# Reshaping a minibinder against an archaeal acyltransferase

A phenylalanine on a β-strand, flanked by charged loops and a short helix, marks this site on an acyltransferase from a Thorarchaeota archaeon. The binder was a helical protein of 94 residues. All structures here were modeled, so every effect on binding is a prediction and none a measurement.

Target sequence: MDPKPKQHNYKKSIPENKYNPLSWIDPKAIIGDNCWIGSDVMISEHVEIGDNVSISCGVKIHDHDTSYNHATEKKVEITYYKVKIGSNTQIGSNSVIVPTDKDLTIGDNVIVGALSLVKHDIPDRHIMGGNPLRFIGDVIINSKKRGKNDTSS

Starting binder: SELSEEEIKEKVEKEAEELIKEIKEVAKKAAEKGKVEYAEPFLEGMMEIVTNLYNGEYEKVLEQFGLDDLEDLLEILEVIKETLEWIKKKILNN

This is the structural model for those sequences.
């Protein structure tokens, strides 16, 4: 008798979406206007994304963590959390967003560097990067000299 | 500018020293409340910045923020103060 493989929606079929056919976006996720979503992205059901957000290729946005449920042979239950990503925010390539113990909010105008693990809240305007994740800048301050002619300094 | 380079450096050093103490106090409170995991990314990043400023590594910090004016260091210190207030209100009081 052959065991039947366990089937998950995102393993055998990718729901149709208007952003990127190579990415799994739960139909119940709420995504605002003017967003860019790269390929190989996964966005879970309890995710809310604001306007003008850029989600780079390979980003995985989870709404739960199954680790303790699996490792304790289901003695610890799975809890789902809300994940909110604010407007004008950029999530760098191959980053993983995973709430582990409460709802997770990434604010407005945030930059998350590539290959970041985000488990907890990030306030507006922060630039976060590195492994482990760290505060490394402020979007407004870091932008003061970018793309400007230096005629007044 | 209105402040001399020496006046800016003295102000930066003084404020950085005060912030080093404050970051340590916030870290201690986070540990007492079991909230280290939530605050640590900000505390570690900010501590590195203010320690560099206290030690006179101004160019290193300016490069990190993409700036070249010593007066901008004061603005960086203000963002760090704002982030510490956010930690106190959102992480330590939750």
């Amino acid at each position: 008798m052959d065991p039947k493989p366990k089937q998950h929606n995102y393993k055998k079929s990718i729901p149709e979406n208007k952003y990127n056919p190579l990415s799994w976006i739960d139909p119940k996720a709420i995504i605002g206007d003017n967003c860019w979503i790269g390929s190989d992205v996964m966005i879970s059901e309890h995710v809310e994304i604001g306007d003008n957000v850029s989600i780079s290729c390979g980003v995985k946005i989870h709404d739960h963590d199954t680790s303790y449920n699996h490792a304790t042979e289901k003695k610890v239950e799975i809890t789902y959390y809300k994940v909110k990503i604010g407007s004008n925010t950029q999530i760098g390539s191959n980053s993983v967003i995973v709430p582990t113990d409460k709802d997770l909010t990434i604010g407005d105008n945030v930059i998350v560097g590539a290959l970041s693990l985000v488990k907890h809240d990030i306030p507006d305007r922060h630039i976060m990067g590195g492994n482990p994740l760290r505060f490394i800048g402020d979007v407004i301050i870091n932008s003061k000299k970018r793309g400007k002619n230096d005629t007044s300094s | 500018s209105e402040l001399s380079e020496e006046e800016i450096k003295e102000k930066v050093e003084k404020e950085a020293e005060e912030l080093i103490k404050e970051i340590k106090e916030v870290a201690k409170k986070a540990a007492e409340k079991g909230k280290v995991e939530y605050a640590e990314p900000f505390l570690e990043g900010m501590m590195e910045i203010v320690t560099n400023l206290y030690n006179g590594e101004y160019e290193k910090v300016l490069e990190q923020f993409g700036l070249d004016d010593l007066e901008d260091l004061l603005e960086i210190l203000e963002v760090i103060k704002e982030t510490l207030e956010w930690i106190k209100k959102k992480i330590l009081n939750n």

That phenylalanine is F135. Every residue numbered above 100 belongs to the target, and all lower numbers to the binder. Each candidate was made from, and compared with, the best design so far, called the parent sequence.

## 1. D72→K + E75→D

D72 and E75, on helix 4, both formed salt bridges with K144, and E75 also lay against I141. The candidate was a poorer predicted binder. Both bridges vanished, probably because lysine repels K144 and aspartate has less reach than glutamate.

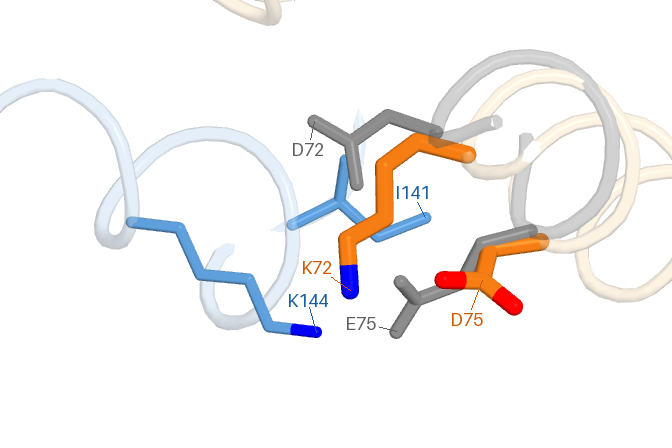
E75→D and D72→K near I141 and K144, with old side chains gray, new ones orange and target residues blue. In every panel, a dashed line is a polar contact in that particular model; the description keeps to bonds found in a majority of the models.

## 2. E37→R + D72→N + E75→Q

E37, on helix 2, paired with K119 and hydrogen-bonded to H120, while D72 and E75 held K144. Predicted affinity fell. R37 switched to D101, N72 only grazed K144, and Q75 hydrogen-bonded to it. These contacts apparently could not replace the original salt bridges.

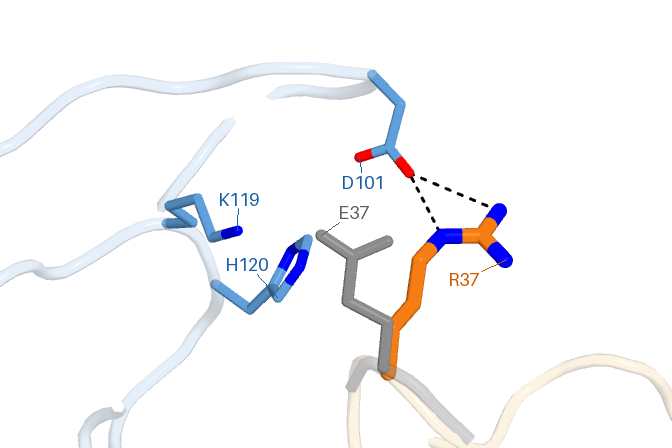
E37→R with target residues D101, K119 and H120.

## 3. P41→M + Q64→I + W86→D

P41 shared a backbone hydrogen bond with F135, Q64 on helix 3 bonded to the I136 backbone, and W86 covered D121 and P123. Predicted affinity fell steeply. No reliable complex emerged, leaving the cause open, though an aspartate near D121 could be repelled.

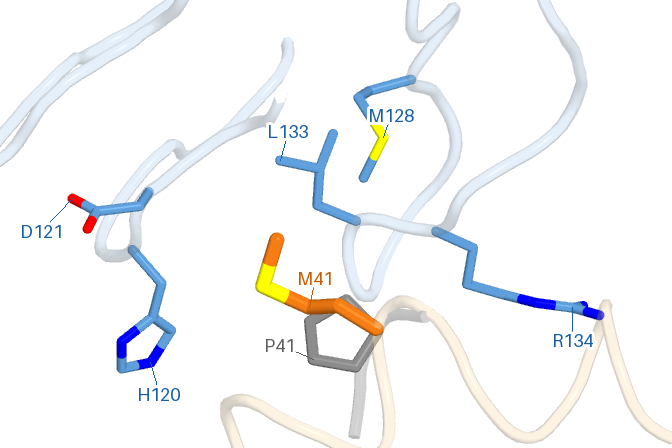
P41→M amid H120, D121, M128, L133 and R134.

## 4. Y38→N + F42→H + W86→I

Y38 touched D101, K102 and H120; F42 rested on P123, H126 and M128; W86 lay over D121 and P123. This was a much poorer predicted binder. N38 kept only H120, I86 only P123, and H42 kept M128 while bonding to the D121 backbone. E37 also lost its salt bridge. Giving up so much aromatic surface together was probably costly.

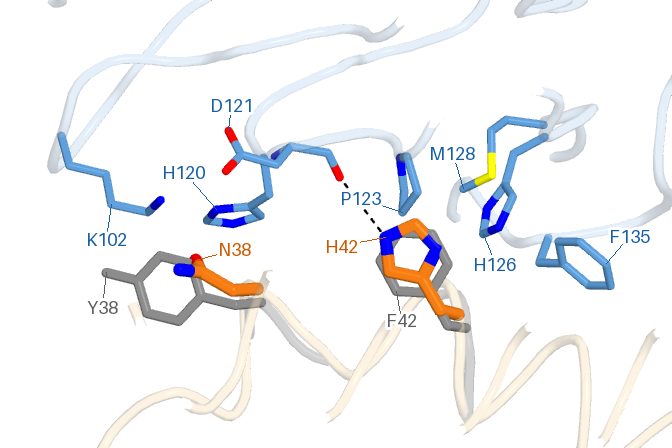
F42→H and Y38→N with K102, H120, D121, P123, H126, M128 and F135.

## 5. E37→L + F65→T + V79→W

E37 paired with K119, F65 lay across G137, I141 and N142, and V79 nestled against F135, D138 and I141. A large fall in predicted affinity followed. The binder could not be placed with confidence; tryptophan may have overfilled valine's space, but the other mutations could also have mattered.

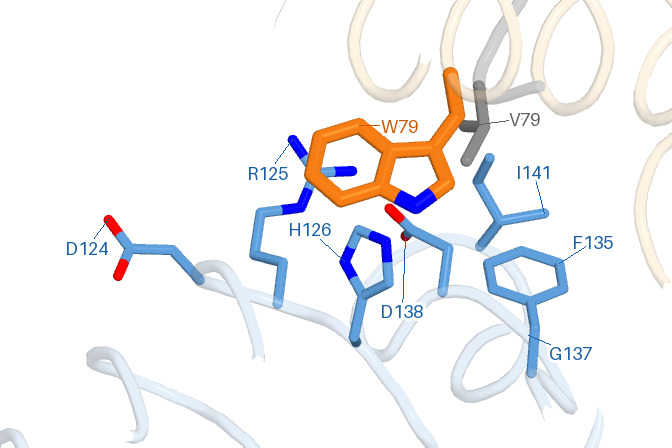
V79→W among D124, R125, H126, F135, G137, D138 and I141.

## 6. E48→N + D72→E + E75→M

E48 brushed R134, and D72 and E75 bridged to K144. The result was a poorer predicted binder. N48 found no lasting partner, M75 touched only I141, and E72 hardly reached K144 despite keeping its charge. With the E37–K119 pair also gone, lost salt bridges were the likely cause.

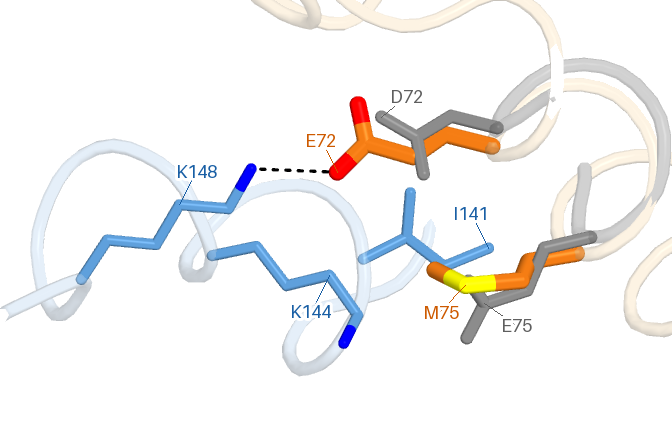
E75→M and D72→E near I141, K144 and K148.

## 7. F42→S + L67→W + V79→Y

F42 covered the patch around M128, loop residue L67 leaned on K144, and V79 sat between F135 and I141. Predicted affinity dropped sharply, and the binding position became uncertain. Stripping a ring from one hydrophobic contact while crowding another may explain it.

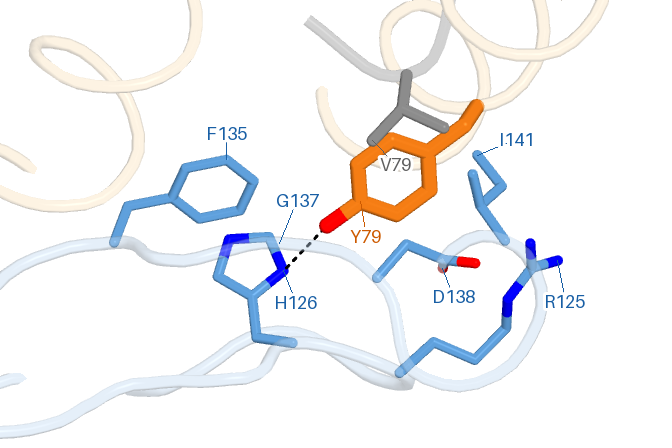
V79→Y among R125, H126, F135, G137, D138 and I141.

## 8. Y38→N + E44→L + E75→Q

Y38 hydrogen-bonded to D101, E44 paired with R134, and E75 with K144. Predicted affinity fell. N38 touched only H120, L44 skimmed P132 and R134, and Q75 kept just I141. Neutralizing acids that faced basic residues probably contributed.

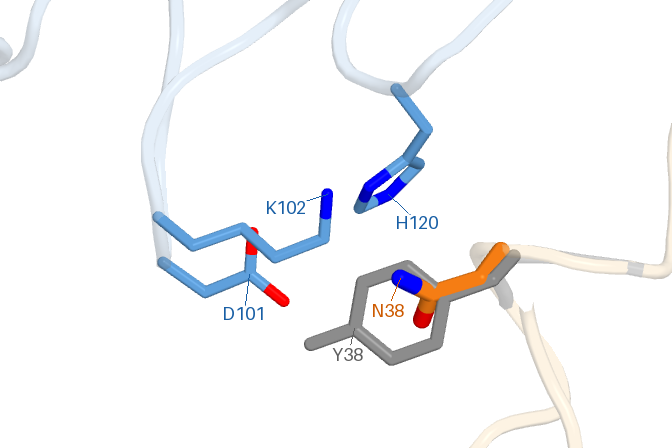
Y38→N beside D101, K102 and H120.

## 9. E37→D + P41→R + E48→A

E37 engaged K119 and H120, P41 met the F135 backbone, and E48 lay at the edge of R134. The candidate was a far poorer predicted binder, with no trustworthy complex to inspect. As in candidate 3, a long side chain had replaced the compact proline, which may suggest limited room.

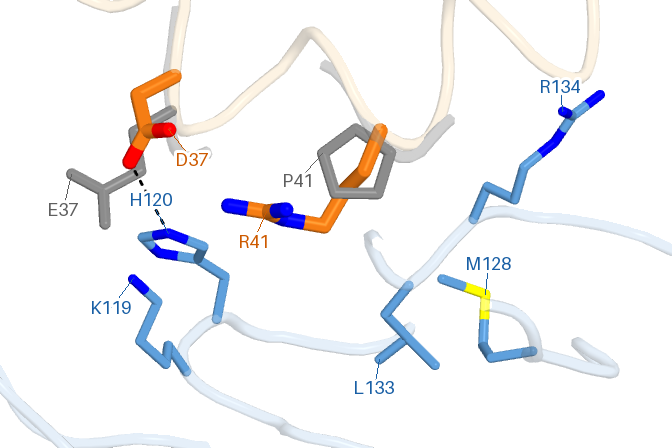
P41→R and E37→D with K119, H120, M128, L133 and R134.

## 10. F65→E + E75→K + W86→N

F65 and E75 both touched I141, E75 also paired with K144, and W86 covered D121 and P123. Predicted affinity plunged, and modeling settled on no dependable arrangement. Losing both rings while placing a positive charge beside K144 was a plausible cause.

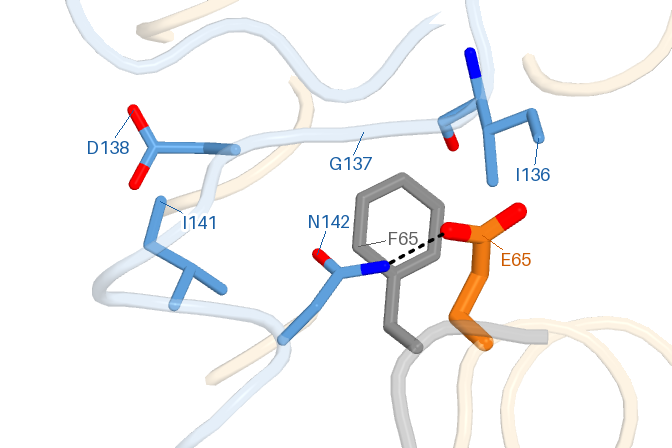
F65→E with I136, G137, D138, I141 and N142.

## 11. Y38→R + Q64→F + K81→E

Y38 lay against D101, K102 and H120, Q64 bonded to the I136 backbone, and K81 had no regular partner. This made a poorer predicted binder. R38 paired with D101, F64 rested on I136, and E81 stayed free. E37 lost its hydrogen bond to H120, and F65 slipped off I141 and N142. Arginine's charge may have suited neighboring K102 badly, though no single cause stood out.

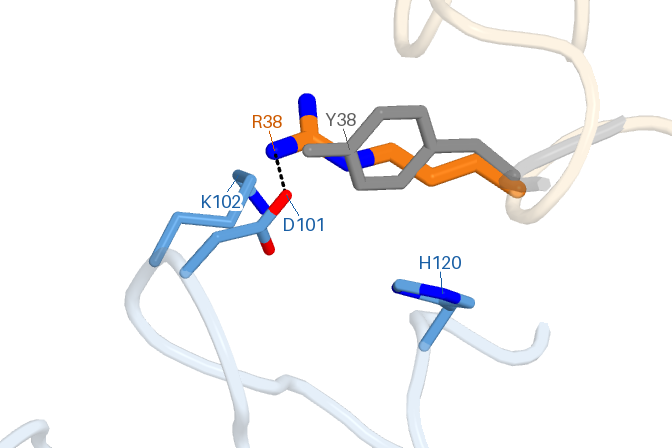
Y38→R beside D101, K102 and H120.

## 12. G45→S + M46→F

On helix 2, G45 scarcely reached F135, while M46 lay against it. Predicted affinity rose, and the candidate became the parent sequence. S45 hydrogen-bonded to R134 and the F135 backbone, and S45, F46 and F42 all touched F135. Closer enclosure of that residue likely outweighed the lost Q64–I136 and F65–I141 contacts, although the two mutations were never tested apart.

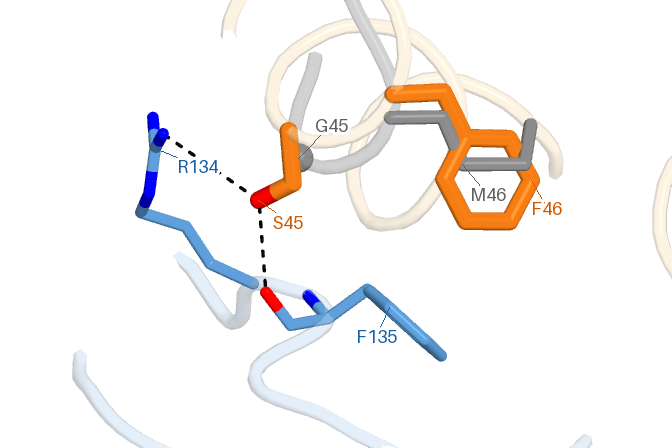
G45→S and M46→F next to R134 and F135.

## 13. Y38→E + G66→E + E75→L

Y38 hydrogen-bonded to D101, loop residue G66 grazed K145, and E75 bridged to K144. Predicted affinity was essentially unchanged, so the parent sequence stayed. E38 paired with K102 and E66 with R146, while L75 kept only I141. The new salt bridges may have been offset by the lost one.

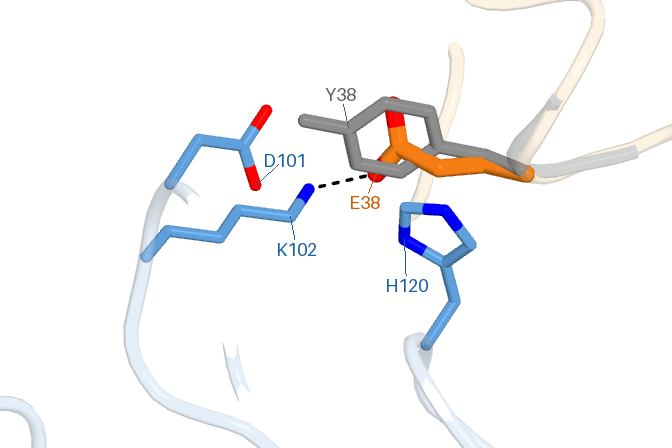
Y38→E beside D101, K102 and H120.

## 14. E5→D + E82→K

Neither E5 on helix 1 nor E82 on helix 4 had a lasting target contact. Predicted affinity held level, and the mutations were not kept. The replacements also made no lasting contact, which probably explains why even a charge reversal mattered so little.

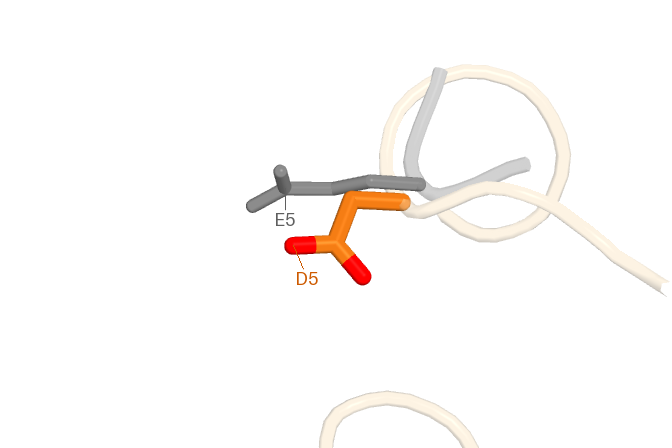
E5→D, with no target residue close enough to draw.

## 15. F46→E + F65→L + I76→L

F46 touched F135, F65 touched G137, and I76 touched I141. A far poorer predicted binder resulted. E46 still met F135 and L65 made a backbone hydrogen bond to N142, but L76 only skimmed F135 and I141. F42 lost F135 and V79 lost I141. A charge against the ring and looser hydrophobic packing were likely to blame.

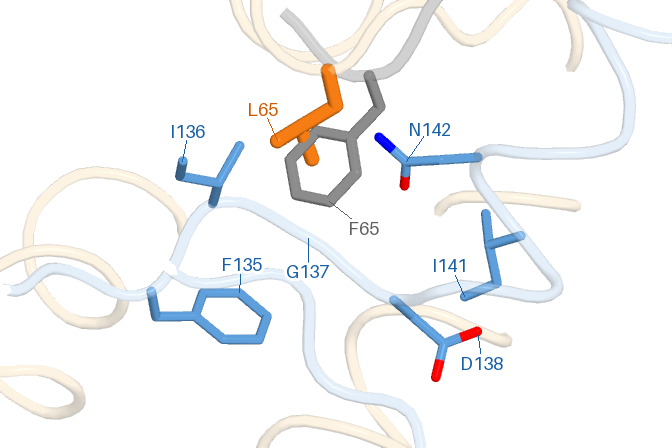
F65→L with F135, I136, G137, D138, I141 and N142.

## 16. Y38→E + G66→E + L67→T

Y38 touched D101, K102 and H120, G66 brushed K145, and L67 leaned on K144. This was a better predicted binder and became the parent sequence. E38 paired with K102 despite the like charge of nearby D101, E66 engaged R146 and N142, and T67 just reached K145. Q64 regained the I136 backbone, and F65 met F135. Candidate 13 had the same two new glutamates, so the difference lay in keeping E75, introducing T67, or both.

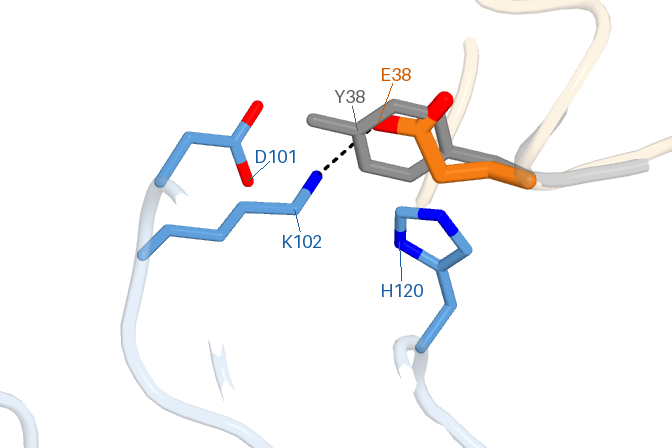
Y38→E with target residues D101, K102 and H120.

## 17. E37→Q + F46→E + D68→I

E37 paired with K119, F46 rested on F135, and loop residue D68 paired with K145. Predicted affinity fell. Q37 only grazed H120, E46 hardly met F135, and I68 had no regular partner. Lost salt bridges and thinner cover over F135 probably combined.

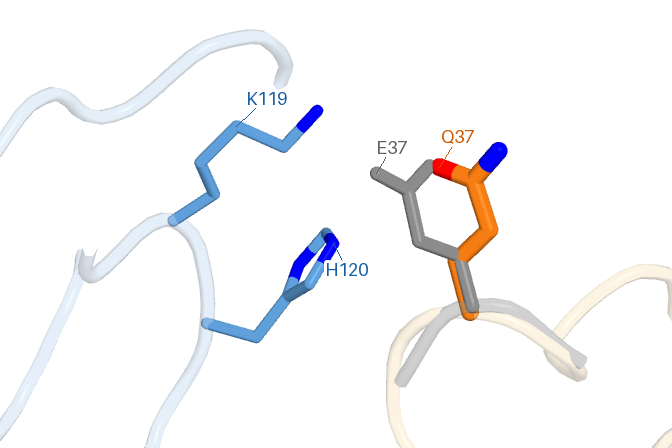
E37→Q near K119 and H120.

## What the predictions favor at this site

The best design was candidate 16, carrying Y38→E + G45→S + M46→F + G66→E + L67→T. It was a far better predicted binder than the starting sequence, with a confidently modeled interface.

Final binder: SELSEEEIKEKVEKEAEELIKEIKEVAKKAAEKGKVEEAEPFLESFMEIVTNLYNGEYEKVLEQFETDDLEDLLEILEVIKETLEWIKKKILNN

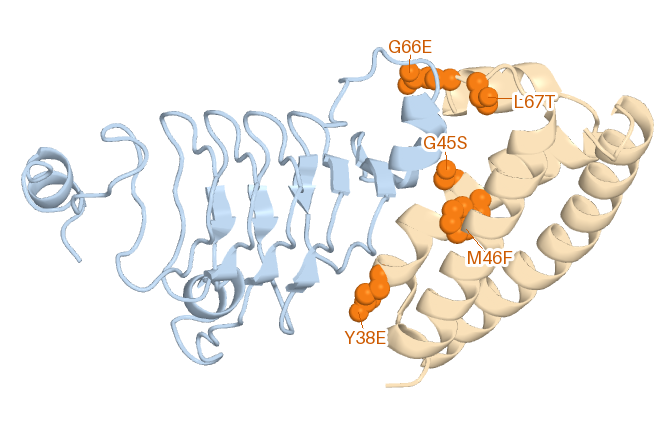
The final complex, with the target pale blue, the binder pale orange and side chains that differ from the start as orange spheres.

The predictions favored a hydrophobic center around F135, built from the binder's F46, I49 and F65, with compact P41 and S45 hydrogen-bonding to the target backbone. Beside it, F42 and W86 supplied rings for the surface around P123, T83 hydrogen-bonded to H126, and I76 met I141.

The largely basic rim favored acids: E37 for K119, E38 for K102, E48 for R134, E66 for R146, D68 for K145, and D72 and E75 for K144.

Predicted affinity fell in candidates with long side chains at 41, bulky rings at 79, glutamate at 46, or smaller residues at 42, 65 or 86, and usually when the acids facing K119 or K144 were changed. Because mutations always came in groups, these are patterns to avoid rather than proven effects of single residues.